# Side-chain changes in a nanobody against an HPA2-related acetyltransferase

The target, from the group of histone acetyltransferase HPA2 and related acetyltransferases: MEFRVAEYADFQSVAQLHAESWQTAYKGIMRQSYLDETVLEDKQLIWQTRLLNPPFSQHVLVAEEDGKLLGFICLFGNHNVDYGTIIDNLHVTPEAQRRGIAKQLIIQAVKWAEKFYPDNGVFLEVLADNANAIKFYEALGGNRELKQRMESPCGKYLDEYLYTWKRPAELSEGCNVLA

The starting nanobody (VHH): EVQLVESGGGLVQPGGSLRLSCAASGFTFSGYSDYWVRQAPGKGLEWVATIRDASGSTYYVDSVKGRFTISRDNAKKSLYLQMNSLRAEDTAVYYCARDVSSSPSGNGGNLSGLYRGQGTLVTVSS

Computed backbone of the complex, before any changes:
Amino acid sequence: MEFRVAEYADFQSVAQLHAESWQTAYKGIMRQSYLDETVLEDKQLIWQTRLLNPPFSQHVLVAEEDGKLLGFICLFGNHNVDYGTIIDNLHVTPEAQRRGIAKQLIIQAVKWAEKFYPDNGVFLEVLADNANAIKFYEALGGNRELKQRMESPCGKYLDEYLYTWKRPAELSEGCNVLA
Amino acid sequence: EVQLVESGGGLVQPGGSLRLSCAASGFTFSGYSDYWVRQAPGKGLEWVATIRDASGSTYYVDSVKGRFTISRDNAKKSLYLQMNSLRAEDTAVYYCARDVSSSPSGNGGNLSGLYRGQGTLVTVSS
């Protein structure tokens, strides 16, 4: 198992995992035509552009085993003046689930946030209908701040919750208490 | 509501120039990373150019370097692509696009995605 910073050459595998995660987790939530026909192409464009010449504030880590991508996490430092650094994406393959890889990705990413954005909090957004993600982040000590209705890439308006930690260390502490 | 509207396409001879425009509405214009992408007949989408937020840093696919220039005018809420020395292989529908999660005040999270308009057709033919 290796955790490393994503490189440009990773963009296709990261995009594939991201699209497959949405196709599974958002089935019945997003338009099926978007999930079936568009999401992979969109994620390929996003990750190609993000990984070509990333700014300092962008941090993308991958979890890899035997040349196979098992998960990734994406952060943007100082993303919001009130809530700080965002965890923009966190996705792990079904094979890697229950191995604690999501938690390990968070722990490694928080080290970066503590080093470069120590005075920022950390936050993320979770679809209100994504009960598993809500349970996961609440177990990590996330505080639900607000609910917002946002237009999604498929065109539907969806509700999401914003979850916060006041300091990066609070999130890593939450990860350490989970078995 | 996020809306991106492309314009400025048309028929042009090889070696000619066009300037594409993209008008943005429904969100704060500044602070986003914006893109031009294109789709040639019978092919998938291809990334063409990126302009990052307030820094103004620009990036191009190799096939258009030196010929295309991406720019942004925050006061007009507009993104532009100046295309010079056009070639037949530049024929495509051109879309402007925005990665919502790249902004300090963007949507972020699991709803992040590429927003694009309906496109504008560029045909390079003699």

The site had two main parts. A target helix, spanning Glu41 to Arg50, met the nanobody's framework and residues from its CDR loops. Target strands carrying Asp88, Glu125, Leu127 and Met150 to Ser152 received the long CDR3. Residues are numbered sequentially along each chain, without an antibody scheme.

All structures and effects on binding described here are computed estimates, and none was measured. Each trial was made from the best design so far, called the parent.

## Trial 1: p.Asn107Ile/p.Leu111Met/p.Leu114Asn

With p.Asn107Ile/p.Leu111Met/p.Leu114Asn, predicted target engagement improved. In CDR3, Ile107 formed a backbone hydrogen bond to target Glu125, which asparagine had only grazed. Met111 kept leucine's contacts with target Leu127, Met150 and Ser152, exchanging Glu160 for Leu158, plausibly a better neighbour for a nonpolar chain. Asn114 stayed against target Asp42 and Ile46 but lost Leu45. No single change could be credited, and all three were carried forward.

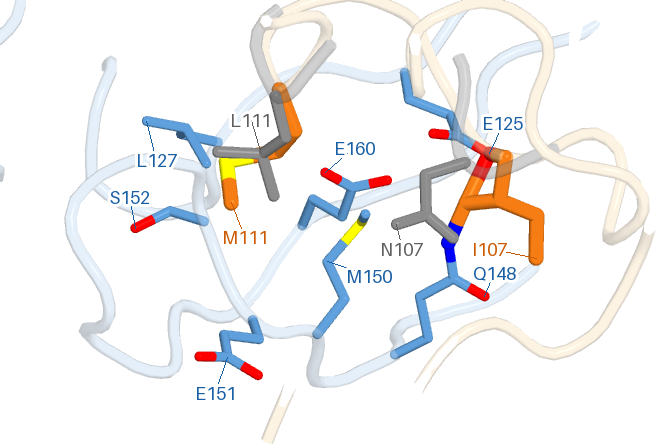
The p.Leu111Met/p.Asn107Ile changes near target Glu125, Leu127 and Met150, with old side chains gray, new ones orange and target residues blue. Each close-up shows one of several predicted models, with close polar atoms joined by dashes; a bond that most other predictions lack is treated as absent in the text.

## Trial 2: p.Ser102Val

Our model suggested that p.Ser102Val greatly hindered recognition of the target. Ser102 in CDR3 had only brushed target Phe76 and His79, yet the variant could not be placed reliably. Such light contacts did not explain the loss, although the loop may have depended on a small, polar residue here.

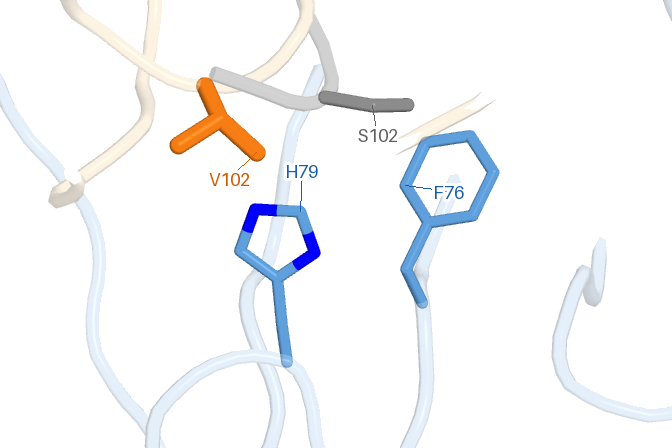
The p.Ser102Val change beside target Phe76 and His79.

## Trial 3: p.Tyr32Trp/p.Ser33Gly/p.Asn114Thr

The p.Tyr32Trp/p.Ser33Gly/p.Asn114Thr changes hurt predicted binding. In CDR1, Tyr32 had rested against target Arg50, Pro55 and Phe76 and hydrogen-bonded to Gln58. Tryptophan kept only Arg50, perhaps because its larger ring, lacking a hydroxyl, fitted less well. Gly33 gave up a faint contact with target Thr49, while Thr114 touched target Ile46 and hydrogen-bonded to the Asp42 backbone. The parent was retained.

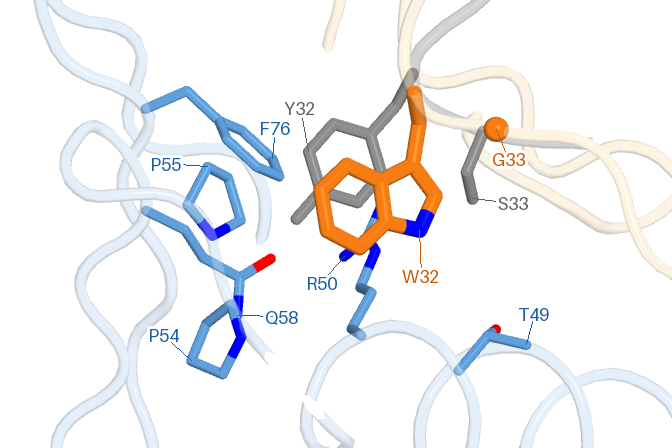
The p.Tyr32Trp/p.Ser33Gly changes near target Thr49, Arg50, Gln58 and Phe76.

## Trial 4: p.Tyr32Val/p.Asp99Pro/p.Gly109Tyr

With p.Tyr32Val/p.Asp99Pro/p.Gly109Tyr, computed engagement fell far below the parent's, and no dependable complex emerged. The nanobody lost both the Tyr32 ring and the Asp99 carboxylate, which had formed a salt bridge with target Arg50. It also gained bulk where Gly109 had skimmed target Asp88 and Glu125. Any of these could have been responsible.

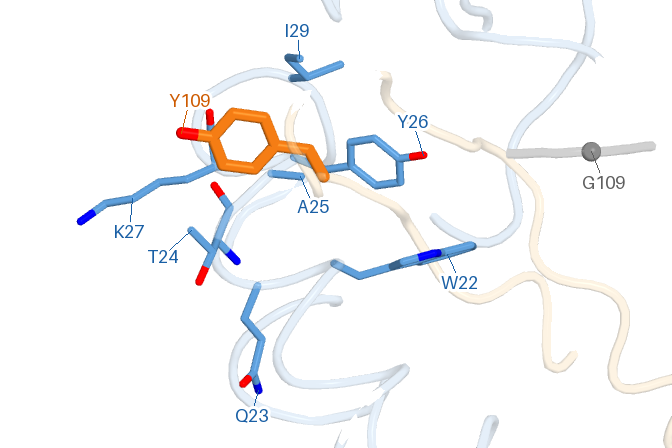
The p.Gly109Tyr change, laid onto the parent's pose, near target Trp22 and Tyr26.

## Trial 5: p.Tyr32His/p.Asp99Met/p.Ser102Ala

Modelling indicated that p.Tyr32His/p.Asp99Met/p.Ser102Ala severely impaired recognition, leaving the binding geometry uncertain. Uncharged Met99 could not replace the salt bridge to target Arg50, and the shorter His32 may have been unable to reach target Gln58. Ala102 also removed a hydroxyl from CDR3.

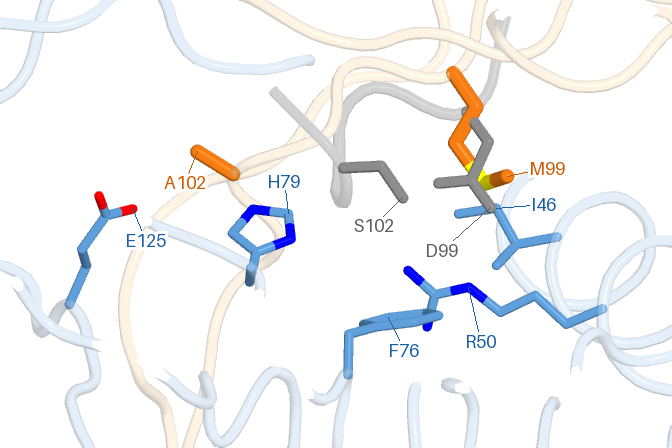
The p.Asp99Met/p.Ser102Ala changes near target Arg50, Phe76 and His79.

## Trial 6: p.Ile107His/p.Ser112Met/p.Asn114Lys

The p.Ile107His/p.Ser112Met/p.Asn114Lys changes were predicted to weaken binding greatly and gave no trustworthy structure. Ser112 had hydrogen-bonded to target Asn89 and, through its own backbone, to target Lys43. Methionine lacked its hydroxyl. His107 and Lys114 altered positions facing target Glu125 and Asp42, respectively, but the individual costs could not be separated.

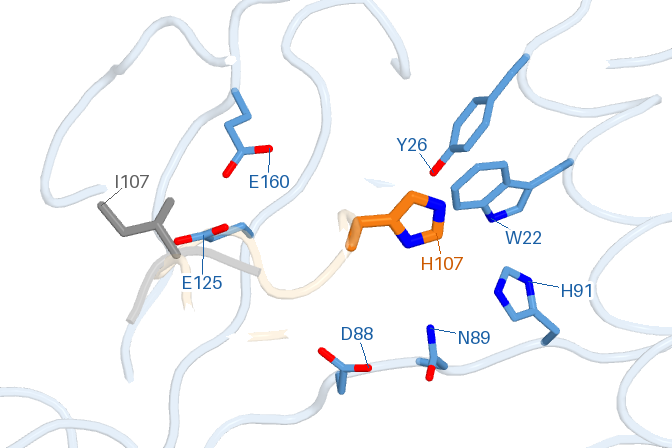
The p.Ile107His change, laid onto the parent's pose, near target Asp88, Asn89 and Glu125.

## Trial 7: p.Tyr35Ile/p.Ser101Tyr/p.Ile107His

For p.Tyr35Ile/p.Ser101Tyr/p.Ile107His, expected engagement was much reduced, and the nanobody's position was unresolved. In the parent, Tyr35 had lain against target Leu45 and Thr49, Ser101 had hydrogen-bonded to target Arg50, and the Ile107 backbone had held target Glu125. Both parts of the site may therefore have been disturbed at once.

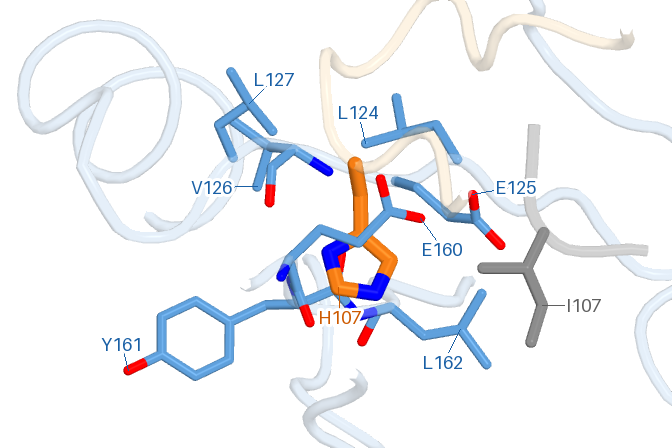
The p.Ile107His change, superimposed on the parent's pose, near target Glu125, Leu127 and Glu160.

## Trial 8: p.Ser102Trp/p.Asn110Arg/p.Tyr115Thr

Our model suggested that p.Ser102Trp/p.Asn110Arg/p.Tyr115Thr strongly hindered recognition, and it offered no reliable complex. Thr115 removed a ring that had covered target Ser152 and Pro153. Larger side chains replaced Ser102 and Asn110, the latter a backbone hydrogen-bonding partner of target Tyr26, and may have crowded CDR3.

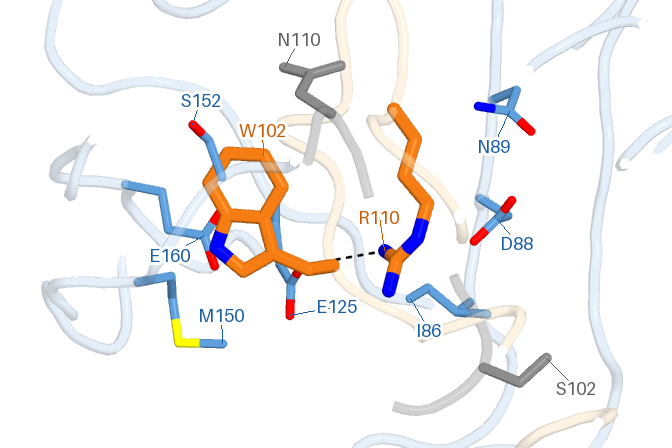
The p.Asn110Arg/p.Ser102Trp changes near target Asp88, Glu125 and Met150.

## Trial 9: p.Ser101Arg/p.Met111His/p.Gly113Phe

The p.Ser101Arg/p.Met111His/p.Gly113Phe changes hurt modelled binding, and the nanobody shifted on the target. Arg101 lay against target Phe76 and His79, losing serine's hydrogen bond to Arg50. His111 left methionine's largely nonpolar surroundings for target Ile86 and a hydrogen bond to Glu125. Where glycine had made little contact, Phe113 met target Trp22, Met30, Met150, Ser152 and Pro153. The new contacts apparently did not repay those lost.

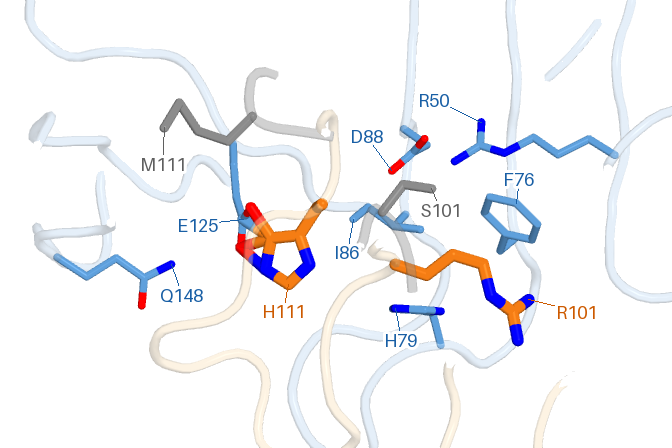
The p.Met111His/p.Ser101Arg changes near target Phe76, Ile86 and Glu125, with the parent laid onto the new pose.

## Trial 10: p.Ser112Lys

With p.Ser112Lys, predicted engagement was comparable to the parent's. Lysine traded hydrogen bonds with target Lys43 and Asn89 for a salt bridge to Glu125 and packing against Met150, a contact that nanobody Met111 lost. Gains and losses seemed to cancel, and the change was not kept.

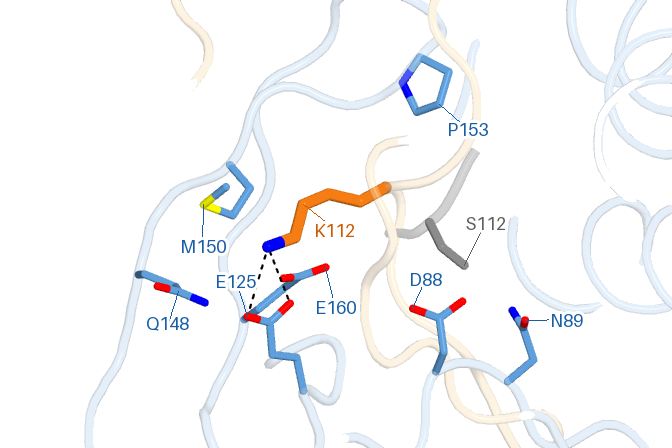
The p.Ser112Lys change near target Asn89, Glu125 and Met150.

## Trial 11: p.Tyr32Phe/p.Ser102Lys/p.Gly109Glu

In the model, p.Tyr32Phe/p.Ser102Lys/p.Gly109Glu made recognition far poorer, with no convincing arrangement of the chains. Phe32 lacked the hydroxyl for bonding to target Gln58, and Glu109 may have been repelled by target Asp88 and Glu125. Since replacing Ser102 had been costly on its own, Lys102 was also suspect.

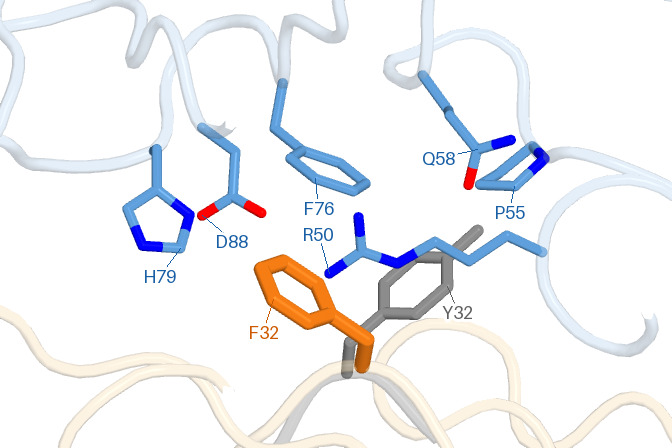
The p.Tyr32Phe change near target Arg50, Gln58 and Phe76.

## Trial 12: p.Ser102Trp/p.Gly108Lys/p.Ser112Tyr

The p.Ser102Trp/p.Gly108Lys/p.Ser112Tyr changes badly hurt computed binding, and the new contacts could not be assigned. All three put large side chains in place of small ones, including Gly108, whose backbone had hydrogen-bonded to target Glu125. Position 112 had tolerated lysine, so bulk at 102 or 108 was perhaps the likelier cause.

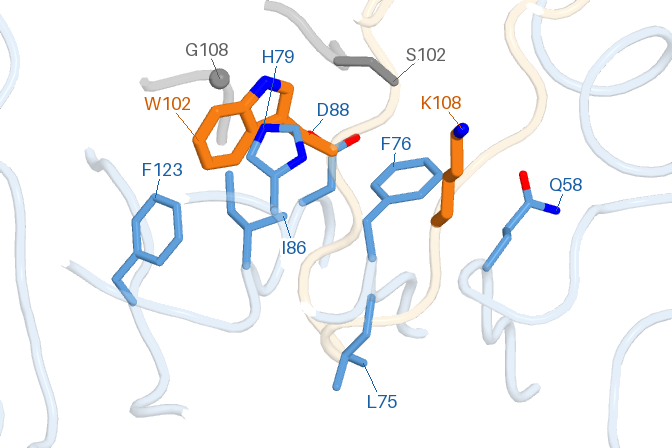
The p.Ser102Trp/p.Gly108Lys changes, laid onto the parent's pose, near target Phe76, His79 and Ile86.

## Trial 13: p.Tyr115Asn

With p.Tyr115Asn, predicted engagement dropped sharply, and no credible binding mode remained. Tyr115, at the end of CDR3, had rested on target Ser152 and Pro153 and hydrogen-bonded to the Glu151 backbone. Aromatic rings pack well against proline, and this isolated change suggested that a short amide could not supply the same surface or reach.

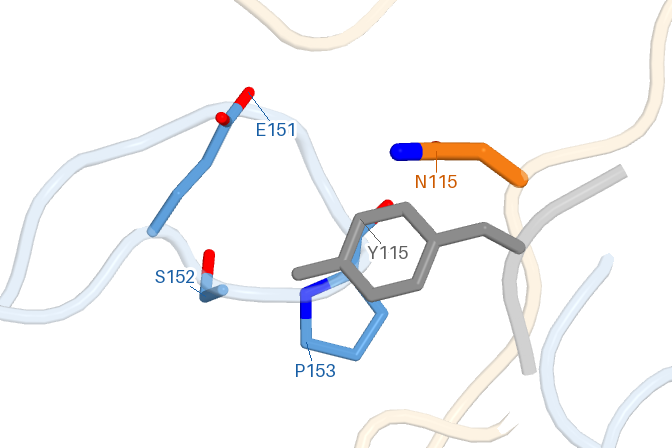
The p.Tyr115Asn change beside target Glu151, Ser152 and Pro153.

## Trial 14: p.Gly113Ile/p.Asn114Glu/p.Tyr115Ile

Our model suggested that p.Gly113Ile/p.Asn114Glu/p.Tyr115Ile greatly weakened recognition, leaving the complex ill defined. Ile115 again removed the ring, Glu114 risked repulsion from target Asp42, and Ile113 may have stiffened the loop. The design from trial 1 remained the parent.

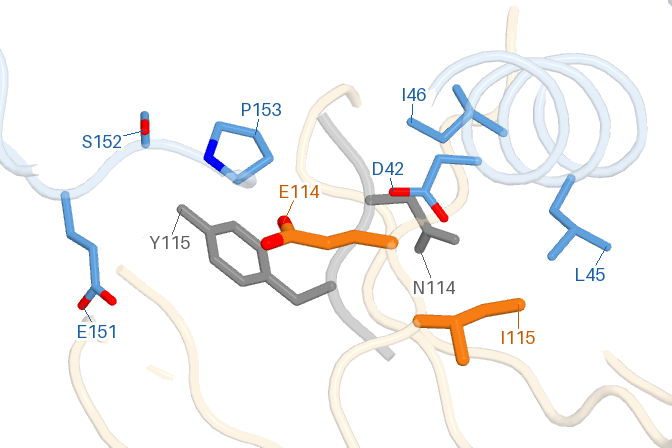
The p.Asn114Glu/p.Tyr115Ile changes, laid onto the parent's pose, near target Asp42, Ile46 and Pro153.

## Trial 15: p.Tyr35Met/p.Pro104Met/p.Tyr115Phe

The p.Tyr35Met/p.Pro104Met/p.Tyr115Phe changes greatly helped predicted binding. Phe115 lost tyrosine's hydrogen bond but lay across target Glu151, Ser152 and Pro153, implying that the ring mattered more than the hydroxyl. Met35 kept target Thr49 and lost Leu45. Met104 lightly touched target Asn80 and Glu125, whereas proline had made no lasting contact. Elsewhere, Asp99 gained packing against target Ile46, and the Gly109 backbone bonded to target Glu125. These modest differences did not single out a cause, and all three changes entered the parent.

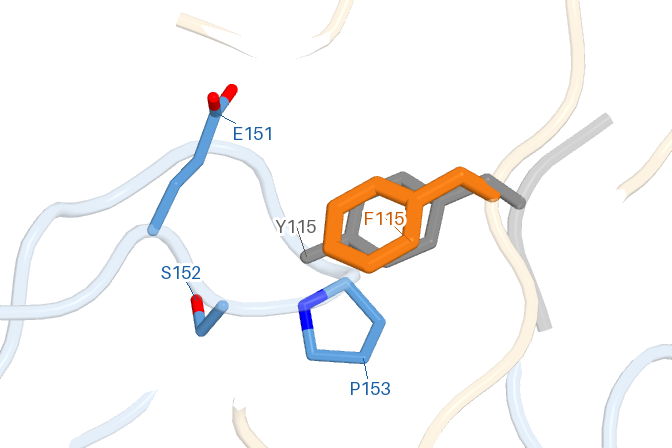
The p.Tyr115Phe change beside target Glu151, Ser152 and Pro153.

## Trial 16: p.Asn114Leu

With p.Asn114Leu, computed engagement rose far above the parent's. Restoring the starting leucine preserved contact with target Asp42 and Ile46 and recovered Leu45, probably because a branched hydrocarbon suited this nonpolar face of the helix better than an amide. Nanobody Ser102 also gained a hydrogen bond to target Glu125, and nanobody Met104 packed against that residue, although Gly109 lost its bond there. The change was kept.

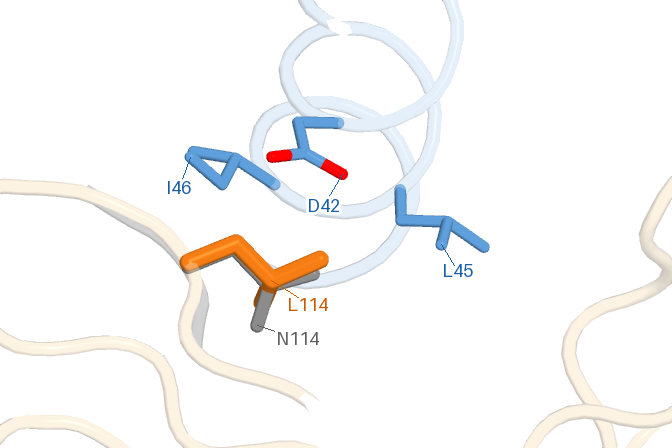
The p.Asn114Leu change beside target Asp42, Leu45 and Ile46.

## The resulting design

The best design overall: EVQLVESGGGLVQPGGSLRLSCAASGFTFSGYSDMWVRQAPGKGLEWVATIRDASGSTYYVDSVKGRFTISRDNAKKSLYLQMNSLRAEDTAVYYCARDVSSSMSGIGGNMSGLFRGQGTLVTVSS

It differed from the start by p.Tyr35Met/p.Pro104Met/p.Asn107Ile/p.Leu111Met/p.Tyr115Phe and was predicted to bind far better, with a confidently modelled interface.

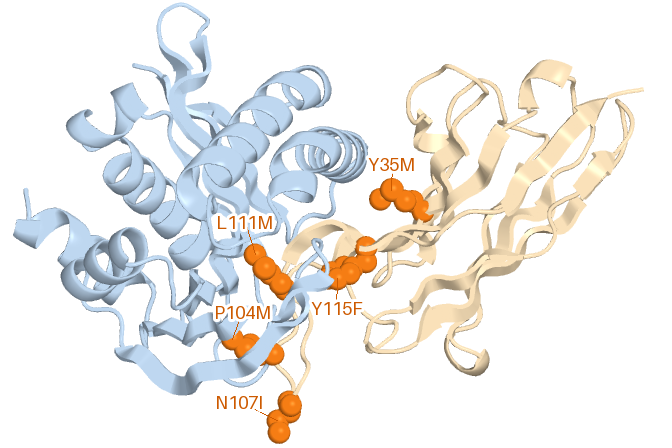
The whole final complex, with the target pale blue, the nanobody pale orange and side chains differing from the start as orange spheres.

## What this target wants from a binder

Along the target helix, the predictions favored nonpolar packing flanked by paired charges. Nanobody Leu114, the clearest single gain, covered target Leu45 and Ile46, while framework Val37 and Trp47 lay along the same helix. Nanobody Arg116 paired with target Glu41 and Asp42, and nanobody Asp99 with target Arg50. Nearby, nanobody Tyr32 offered a ring to target Phe76 and a hydrogen bond to target Gln58.

Across the strands, they favored an aromatic residue at nanobody position 115, against target Glu151 to Pro153. Flexible, nonpolar side chains also appeared suitable, though neither was tested alone: Met104 finally packed among target Leu146, Met150 and Leu162, and Met111 among target Trp22, Met30 and Leu127.

The predictions disfavored removing the ring at nanobody position 115 or replacing Ser102, however slight its contacts first appeared. Variants that replaced nanobody Tyr32 or Asp99, or enlarged the CDR3 glycines at 108, 109 or 113, also fared worse, although that evidence came only from combined changes.